Mutating an antibody Fv against Exosporium protein C

The target, Exosporium protein C: MTHIIDYQATQPLNKTGETTFAIPHSPEKAILASIKLKISRRDSRNNRVELIATVGVKGITEISQVLFRIFRDNTEIFNAQVGIESTDSEQFYAQTFQAIDQNVSCGTHEYSLTVENLTSGASADIVGPLSFSGLAIGQDHKCC

The starting Fv, with VH and VL each numbered sequentially: VH: EVQLVESGGGLVKPGGSLKLSCAASGFTSSNDFESWVRQTPEKRLEWVAMINIKDGKKYYPDSVKGRFTISRDNAKNTLYLQMSSLRSEDTAMYYCARRNFIRGFQYWGQGTLVTVSA VL: DIQMTQSPASQSASLGESVTITCLASQTIILEFAWYQQKPGKSPQLLIYAINNLEDGVPSRFSGSGSGTKFSFKISSLQAEDFVSYYCQQYLSYPYTFGGGTKLEIK

Computed backbone of the complex, before any changes:
């Protein structure tokens, strides 16, 4: 049997074009969103955490290799790289991805979504939408 | 409990050198950044150096690049700032600060005063 | 570089009143924005991170808000210990820059 331990979500931008924010080049990164999930003592190290992000990106110049990362506290748990074109109809992207974390210790954990541009000669912007959610799921102890 | 303690400040003549230290204790994460932030006599705050504790990458503003060197002895949990070619505008209270990944400069030491005067 | 313009430079108020301090950034900041308190003779202390998140142990009378390039810091129901200096800061990109500060004085 599974049960919900905690759920947290944020959506600072709900449509394309709501903002224009230049993605910093590595080694700089920008934190796009952060949520706090509480893992109970009962569910310590016996859980799964499903994380979902949607990020709207626009290519500005050249081809950017954009890296998204998700951190639990200070530890990277997931990354995804995407090439962002900057010409004509190929310049707007709605990137949605899922990460699965597991066996998280009890306590409050901050999950953060970050972005950086790996290509020093190229540029891309966050333009929205932007959402990030986390769902922590545990297992019921079967007594019968 | 976490603690940062600076030492090594003092009076120095222009063109001189000085090395600051910051002893860290009580921290459990190695994924943080440690920084030096100074406060001028006019009470303006300026970031002057940062090091990533895990990979040792170092960052400086243009105002001190080439004159200041940040370093860390991870075995001793001690942060250093080697200052050279000091100028009167480098006179400030120098704080050691530790940046949690999401929280900016969450922890600060008490500061150590550097005075650059002829 | 991201310039931070903090206003006002000083503010007078009475106990129990509310005050608002404003900071303008020269570039858009999505999340990496903080407010610090500094008591005389002490180091800065983090009050608010990520625009509107209170650091642990900070009283609920403090709040932050804003988006884009304009950010606000509010103290409700001023108490005697609140009449000190406050700084905004961006920690998005180096050089990490602070506002010029606001000294809050009791009338």
């Amino acid at each position: 049997m599974t049960h919900i331990i905690d759920y947290q979500a944020t959506q600072p931008l709900n449509k394309t074009g709501e903002t224009t924010f230049a993605i910093p080049h590595s080694p700089e990164k920008a934190i796009l969103a952060s949520i706090k999930l509480k893992i109970s003592r009962r569910d310590s190290r016996n859980n799964r955490v499903e994380l979902i992000a949607t990020v709207g990106v626009k290519g500005i110049t050249e081809i950017s290799q954009v890296l998204f990362r998700i951190f639990r506290d200070n530890t990277e748990i997931f990354n995804a790289q995407v090439g962002i074109e900057s010409t004509d109809s190929e310049q707007f992207y709605a990137q949605t991805f899922q990460a699965i974390d597991q066996n998280v210790s009890c306590g409050t954990h901050e999950y953060s979504l970050t972005v950086e541009n790996l290509t020093s000669g190229a540029s891309a912007d966050i333009v929205g939408p932007l959402s990030f959610s986390g769902l922590a799921i545990g297992q019921d102890h079967k007594c019968c | 409990e976490v603690q940062l303690v600076e030492s090594g400040g003092g009076l120095v003549k222009p063109g001189g050198s000085l090395k600051l230290s910051c002893a860290a204790s009580g921290f459990t994460s190695s994924n943080d950044f440690e920084s030096w932030v100074r406060q001028t006599p006019e009470k303006r705050l300026e970031w002057v150096a940062m090091i990533n504790i895990k990979d040792g990458k170092k960052y400086y503003p243009d105002s001190v690049k080439g004159r200041f060197t940040i370093s860390r002895d991870n075995a001793k949990n001690t942060l250093y700032l080697q200052m050279s070619s000091l100028r009167s505008e480098d006179t400030a209270m120098y704080y050691c600060a530790r940046r949690n990944f999401i929280r900016g400069f969450q922890y600060w030491g008490q500061g150590t005063l550097v005075t650059v005067s002829a | 570089d991201i310039q931070m313009t903090q206003s006002p430079a000083s503010q007078s108020a009475s106990l129990g009143e509310s005050v608002t301090i404003t900071c303008l950034a020269s570039q858009t900041i999505i999340l990496e924005f903080a407010w610090y308190q500094q008591k005389p003779g002490k180091s800065p202390q983090l009050l608010i991170y990520a625009i509107n998140n209170l650091e642990d142990g900070v009283p609920s009378r403090f709040s932050g808000s804003g988006s884009g390039t304009k950010f606000s810091f509010k103290i409700s129901s001023l108490q005697a210990e609140d009449f000190v200096s406050y700084y905004c800061q961006q920690y998005l990109s180096y050089p990490y820059t602070f506002g010029g500060g606001t000294k809050l004085e009791i009338k």

All structures and binding effects described here are computed rather than measured.

Design 1. For VL Leu31Gly + Glu32Met, we'd expect far weaker binding than for the starting Fv, our first template. In the template, these CDR-L1 residues cover target Ala30, Ile31 and Ala33, and VL Glu32 hydrogen-bonds to the backbone of target Ile31. The mutant cannot be placed reliably on the target. Glycine removes a hydrophobic side chain and methionine a polar group, so either could be responsible.

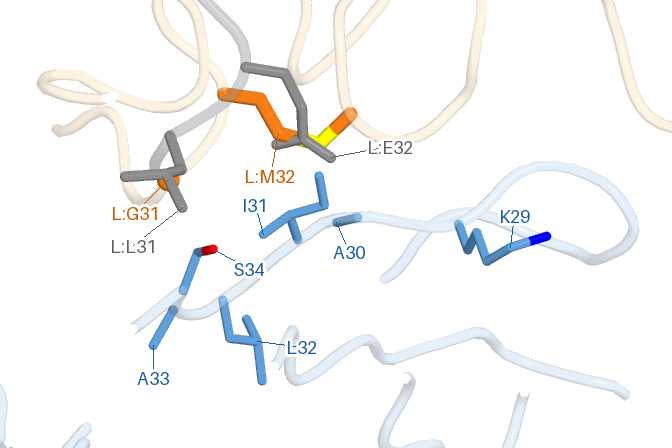
VL Leu31Gly + Glu32Met beside target Lys29 to Ser34, with old side chains gray, new ones orange and target residues blue. Dashes in these pictures mark polar contacts in a single prediction; a bond that most other predictions lack is treated as absent in the text.

Design 2. The VL Thr28Leu variant seems, in the prediction, to bind less strongly than the template. Threonine in CDR-L1 rests against target Phe21, and leucine also reaches target Thr19 and Thr20. Elsewhere, VH Arg99 gains a salt bridge to target Glu28, while VL Tyr49 loses its hydrogen bond to target Lys36. These mixed changes do not clearly explain the decline.

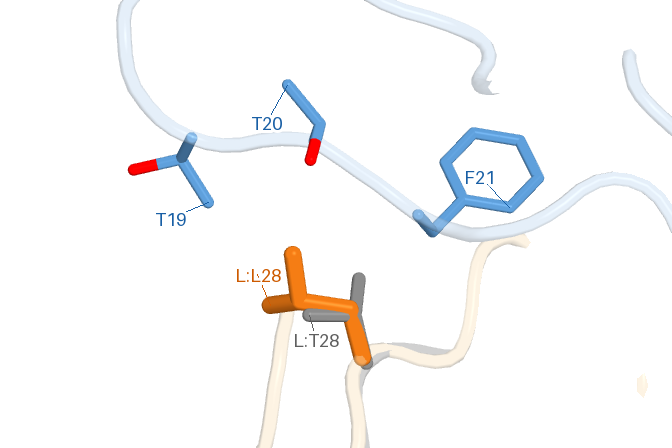
VL Thr28Leu with target Thr19, Thr20 and Phe21.

Design 3. VL Tyr49Trp appears to compromise modelled binding severely. This framework tyrosine hydrogen-bonds to target Lys36 and Glu110, and with tryptophan no dependable binding geometry emerges. A hydroxyl can both donate and accept hydrogen bonds, a role the bulkier indole probably cannot fill.

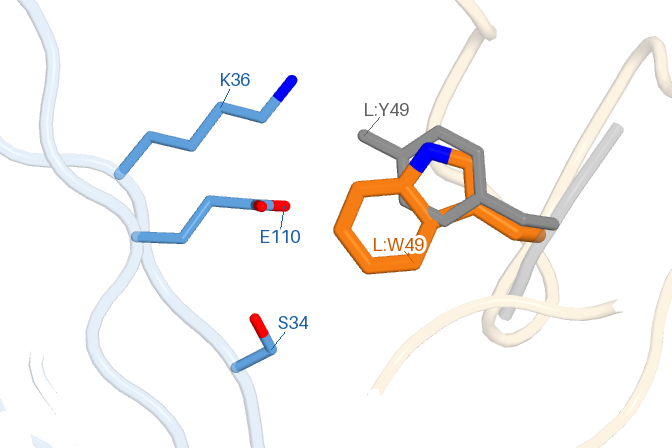
VL Tyr49Trp with target Ser34, Lys36 and Glu110.

Design 4. Following VH Asp32Gly + VL Tyr49His, the target is predicted to be bound far worse than by the template. VH Asp32, in CDR-H1, only grazes target Asn74, whereas VL Tyr49 bonds to target Lys36 and Glu110. Histidine may be too short to do the same, but the mutant's placement is uncertain and the glycine could also contribute.

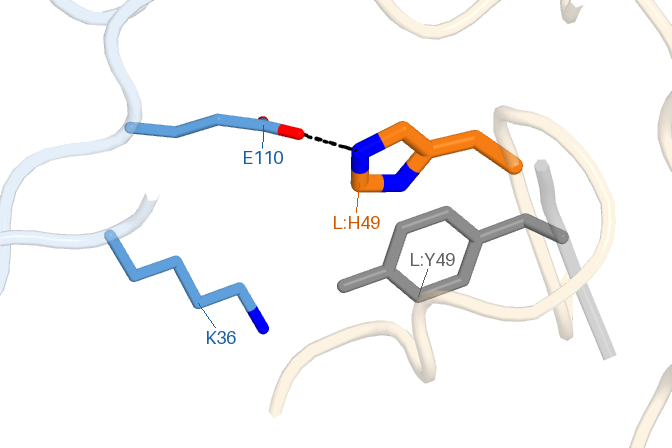
VL Tyr49His with target Lys36 and Glu110.

Design 5. Given VH Asp32Leu + VL Ile30Asp, predicted binding drops sharply. VH Asp32 is peripheral, but VL Ile30 in CDR-L1 lies against target Phe21 and Leu32. Burying a carboxylate on that hydrophobic patch is probably costly, although there is no trustworthy mutant complex to inspect and neither mutation is tested alone.

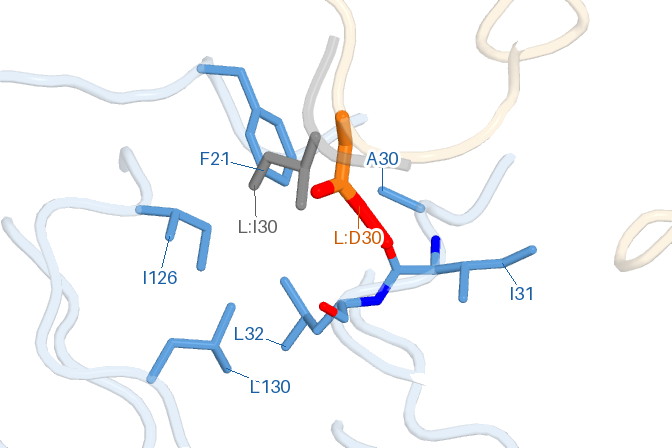
VL Ile30Asp with target residues including Phe21, Leu32, Ile126 and Leu130.

Design 6. The modelled complex bearing VH Phe101Tyr is likely looser than the template's. Either ring at this CDR-H3 position contacts target Lys29, Ile31, Phe71 and Thr114, so the contacts do not explain the difference. One possibility is that the added hydroxyl gives up water without finding a good partner.

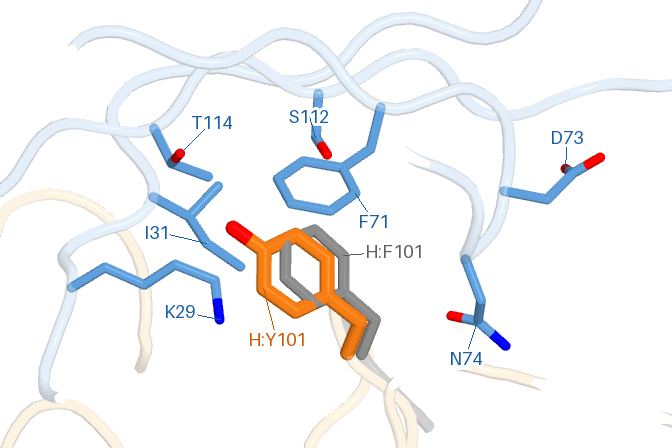
VH Phe101Tyr with target residues including Lys29, Ile31, Phe71 and Thr114.

Design 7. For VH Phe101Tyr + VL Tyr94Val, we'd expect binding on par with the template's. VH Tyr101 keeps target Lys29, Ile31 and Phe71 but loses Thr114. In CDR-L3, valine gives up the packing and backbone hydrogen bond that VL Tyr94 makes with target Glu28. Comparison with design 6 suggests that valine offsets the cost of VH Tyr101, for reasons the contacts leave open. The template is unchanged.

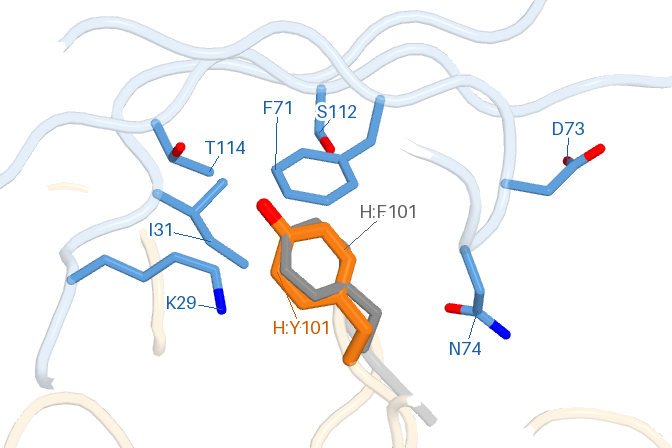
VH Phe101Tyr near target residues including Lys29, Ile31 and Phe71.

Design 8. The VL Leu92Val variant seems, as modelled, to bind more strongly than the template. Leucine in CDR-L3 touches target Phe21 and Ala30, while valine touches only Phe21, and VL Thr28 gains a hydrogen bond to the backbone of target Thr20. The shorter side chain may let the neighbouring loops settle more comfortably. This design becomes the template.

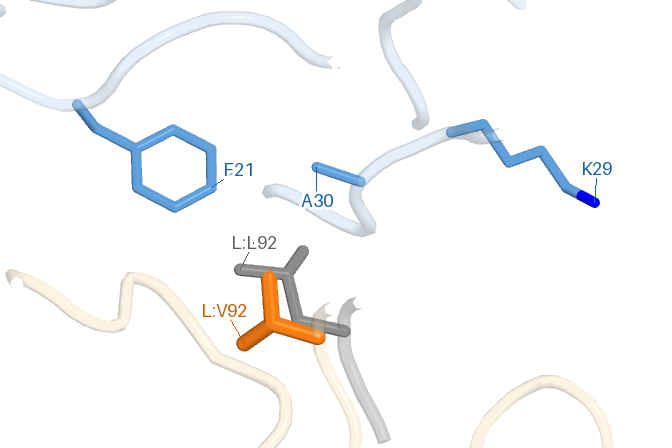
VL Leu92Val with target Phe21, Lys29 and Ala30.

Design 9. VH Arg103Tyr + VL Glu32Asn appears to boost computed binding. VH Arg103 in CDR-H3 forms a salt bridge with target Glu110 but sits near the positive target Lys36. Tyrosine gives up both the attraction and the repulsion and rests on target Asn74. VL Asn32 preserves the packing and backbone hydrogen bond at target Ile31 and also contacts target Ala30. Nearby, VH Arg99, Asn100 and Ile102 gain contacts with target Glu28, Asn74 and Phe71, respectively, while VL Thr28 releases target Thr20 and Phe21, and VL Tyr49 loses its bond to target Lys36. Relief of repulsion may help, but neither mutation can be credited alone. Both enter the template.

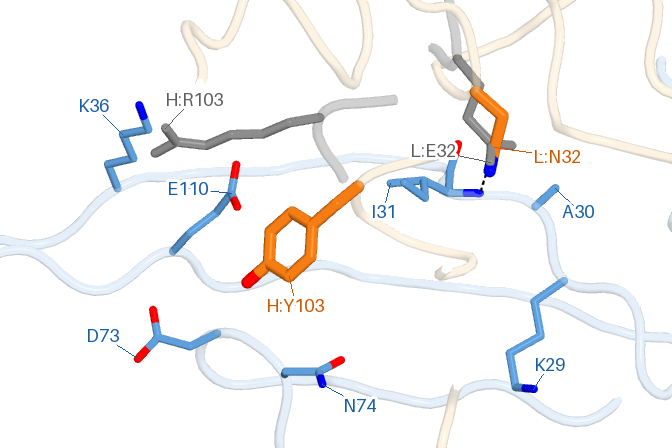
VH Arg103Tyr + VL Glu32Asn with target residues including Ala30, Ile31, Lys36, Asn74 and Glu110.

Design 10. Following VH Phe101Trp, the target is expected to be bound worse than by the template. Tryptophan keeps phenylalanine's contacts with target Lys29, Phe71 and Thr114 and adds target Ile31 and Ser112. However, VH Ile102 comes away from target Ile31 and Phe71, and VH Asn100 loses its hydrogen bond to target Asn74. The larger ring seems to gain ground at its neighbours' expense.

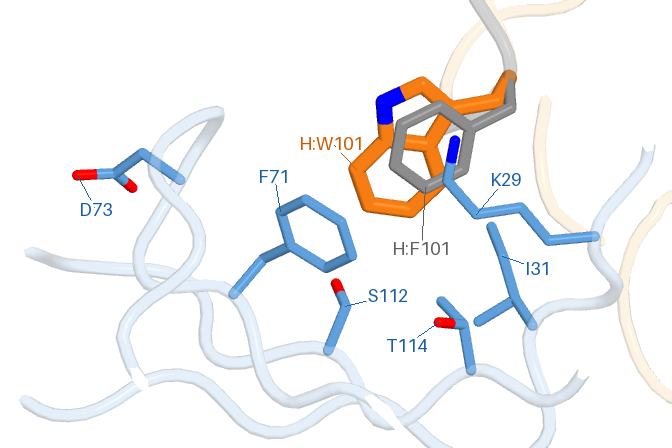
VH Phe101Trp with target residues including Ile31, Phe71, Ser112 and Thr114.

Design 11. Given VH Phe101Trp + VL Tyr94Phe, predicted binding drops below the template's. Here tryptophan reaches only the same target residues as phenylalanine: Lys29, Phe71 and Thr114. VL Phe94 still lies against target Glu28 but lacks the backbone hydrogen bond. VH Ile102 also loses target Ile31, and VH Tyr103 loses target Asn74. These uncompensated losses plausibly account for the result.

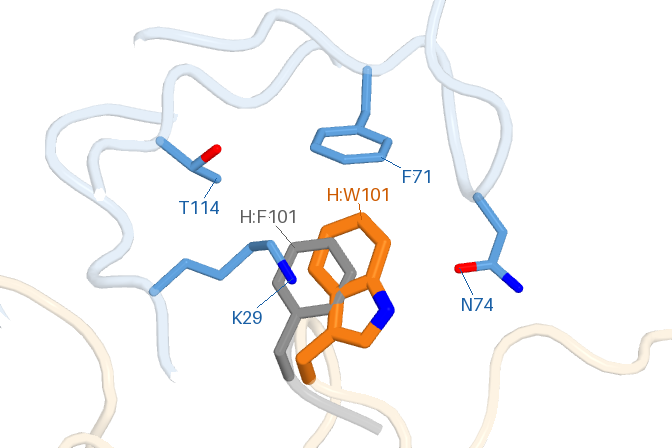
VH Phe101Trp with target Lys29, Phe71, Asn74 and Thr114.

Design 12. The modelled complex bearing VH Phe101Trp + Ile102Arg is likely tighter than the template's. Tryptophan again adds target Ile31 and Ser112. Where isoleucine lies against target Ile31 and Phe71, arginine instead contacts target Asp73, hydrogen-bonds to target Asn74 and forms a salt bridge with target Glu110. VH Asn100 and Tyr103 lose contacts with target Asn74, as does VL Ile30 with target Ile126. Since tryptophan alone is unfavorable, arginine makes the difference in this background, perhaps by finding polar partners and leaving the hydrophobic patch to the indole. Both mutations enter the template.

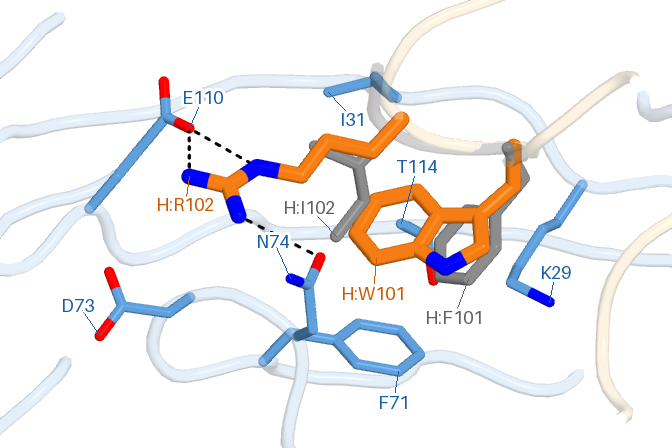
VH Phe101Trp + Ile102Arg with target residues including Ile31, Phe71, Asp73, Asn74 and Glu110.

Design 13. For VH Asn52Ala + VL Asn32Phe, we'd expect far weaker binding than the template's. Alanine in CDR-H2 settles against target Pro27, which asparagine only brushes. VL Phe32 still touches target Ile31 but loses the hydrogen bond to its backbone and the contact with target Ala30. The Fv shifts, gaining VH contacts at target Pro27 and Glu28 while losing contacts at target Lys36, Asp73 and Ser112. A bulky ring replacing a polar anchor is a plausible cause, though it is not tested alone.

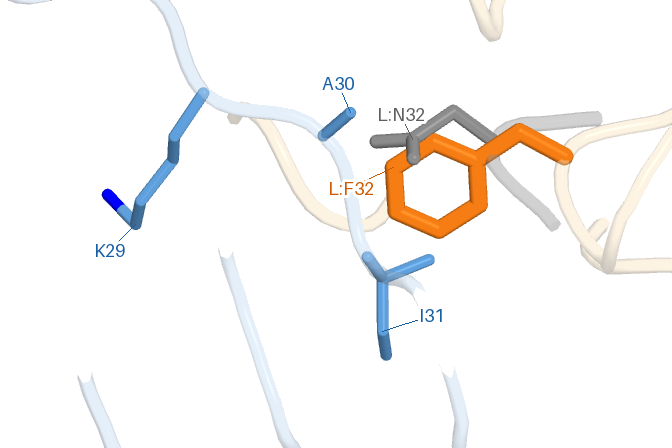
VL Asn32Phe with target Lys29, Ala30 and Ile31.

Design 14. The VL Ile30Ala + Leu31Ile variant seems, in the prediction, to bind about as strongly as the template. Alanine keeps target Phe21 and trades target Leu32 for Ala30. The new isoleucine retains target Ile31 and Ala33 and adds a main-chain hydrogen bond with the former. VL Asn32 gains a bond to the backbone of target Lys29, while VL Val92 loses target Phe21. Gains and losses may cancel, and neither mutation is kept.

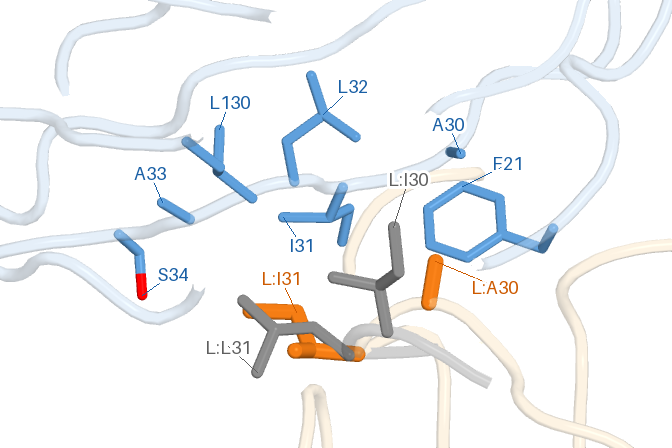
VL Ile30Ala + Leu31Ile with target residues including Phe21 and Ala30 to Ala33.

Design 15. VH Tyr59Ser + VL Tyr91His appears to compromise computed binding severely. These tyrosines, in CDR-H2 and CDR-L3, only skim target Pro27 and Ile31, respectively, and neither replacement holds a lasting contact. VH Arg102 exchanges its packing at target Asp73 and bond to target Asn74 for a bond to that aspartate's backbone, while VH Phe33 and Asn52 gain target Glu28 and Pro27. Such changes hardly explain so large a drop; the rings may support the Fv's own loops.

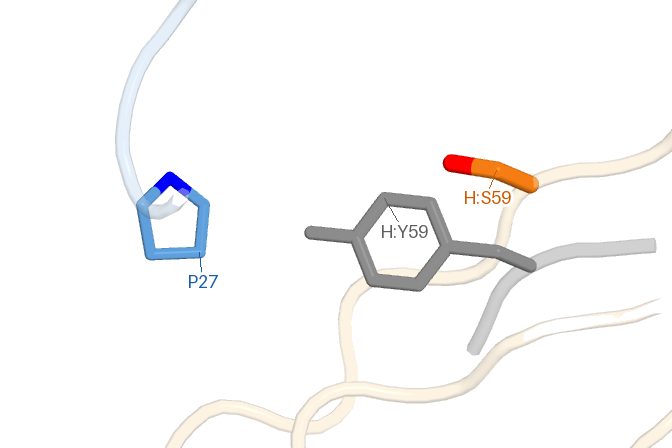
VH Tyr59Ser with target Pro27.

Design 16. Following VL Ser93Lys, the target is predicted to be bound about as well as by the template. Neither side chain at this CDR-L3 position consistently reaches the target, which probably explains why the added charge matters little. The mutation is not kept.

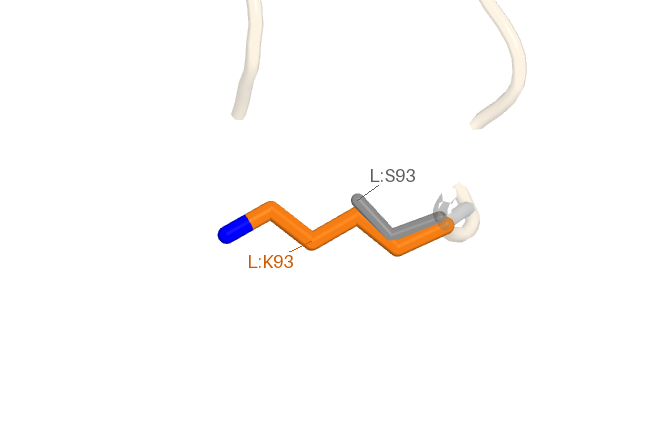
VL Ser93Lys, with no target residue near enough to draw.

The best overall is design 12, which is predicted to bind far better than the starting Fv. It carries VH Phe101Trp + Ile102Arg + Arg103Tyr and VL Glu32Asn + Leu92Val.

Its sequence: VH: EVQLVESGGGLVKPGGSLKLSCAASGFTSSNDFESWVRQTPEKRLEWVAMINIKDGKKYYPDSVKGRFTISRDNAKNTLYLQMSSLRSEDTAMYYCARRNWRYGFQYWGQGTLVTVSA VL: DIQMTQSPASQSASLGESVTITCLASQTIILNFAWYQQKPGKSPQLLIYAINNLEDGVPSRFSGSGSGTKFSFKISSLQAEDFVSYYCQQYVSYPYTFGGGTKLEIK

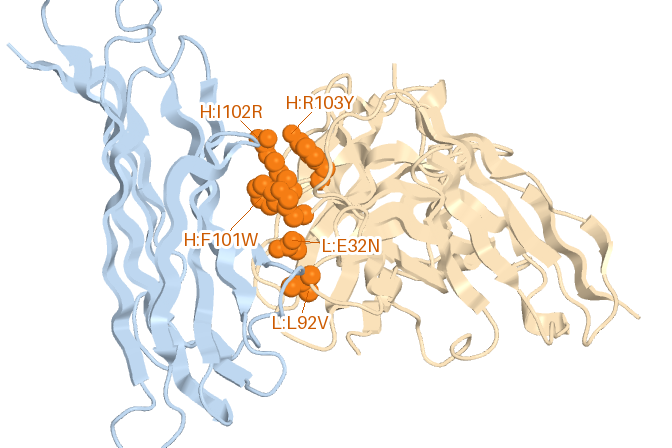
The whole final complex, with the target pale blue, the Fv pale orange and side chains that differ from the start as orange spheres.

In VH, the predictions favor a CDR-H3 that pairs an aromatic ring with polar neighbours. VH Trp101 covers the patch around target Ile31, Phe71 and Thr114, but is favored only alongside VH Arg102, which reaches target Asn74 and Glu110. In the final complex, VH Arg99 pairs with target Glu28, and the uncharged VH Tyr103 hydrogen-bonds to target Asn74.

In VL, they favor aliphatic side chains at positions 30, 31 and 92 against target Phe21 and the strand from Ala30 to Ala33, with some latitude in size. A small polar residue at VL 32 suits the backbone of target Ile31, while VL Asn53 and Tyr96 hydrogen-bond to target Lys36 and Glu28.

The predictions argue against replacing VL Tyr49, placing leucine at VL 28, or enlarging VH Phe101 by itself. Paired mutations also caution, less conclusively, against aspartate at VL 30, glycine at VL 31, hydrophobic residues at VL 32, and removing VH Tyr59 and VL Tyr91. Extra contact alone is a poor guide to predicted binding, so judge each side chain together with its effect on its neighbours.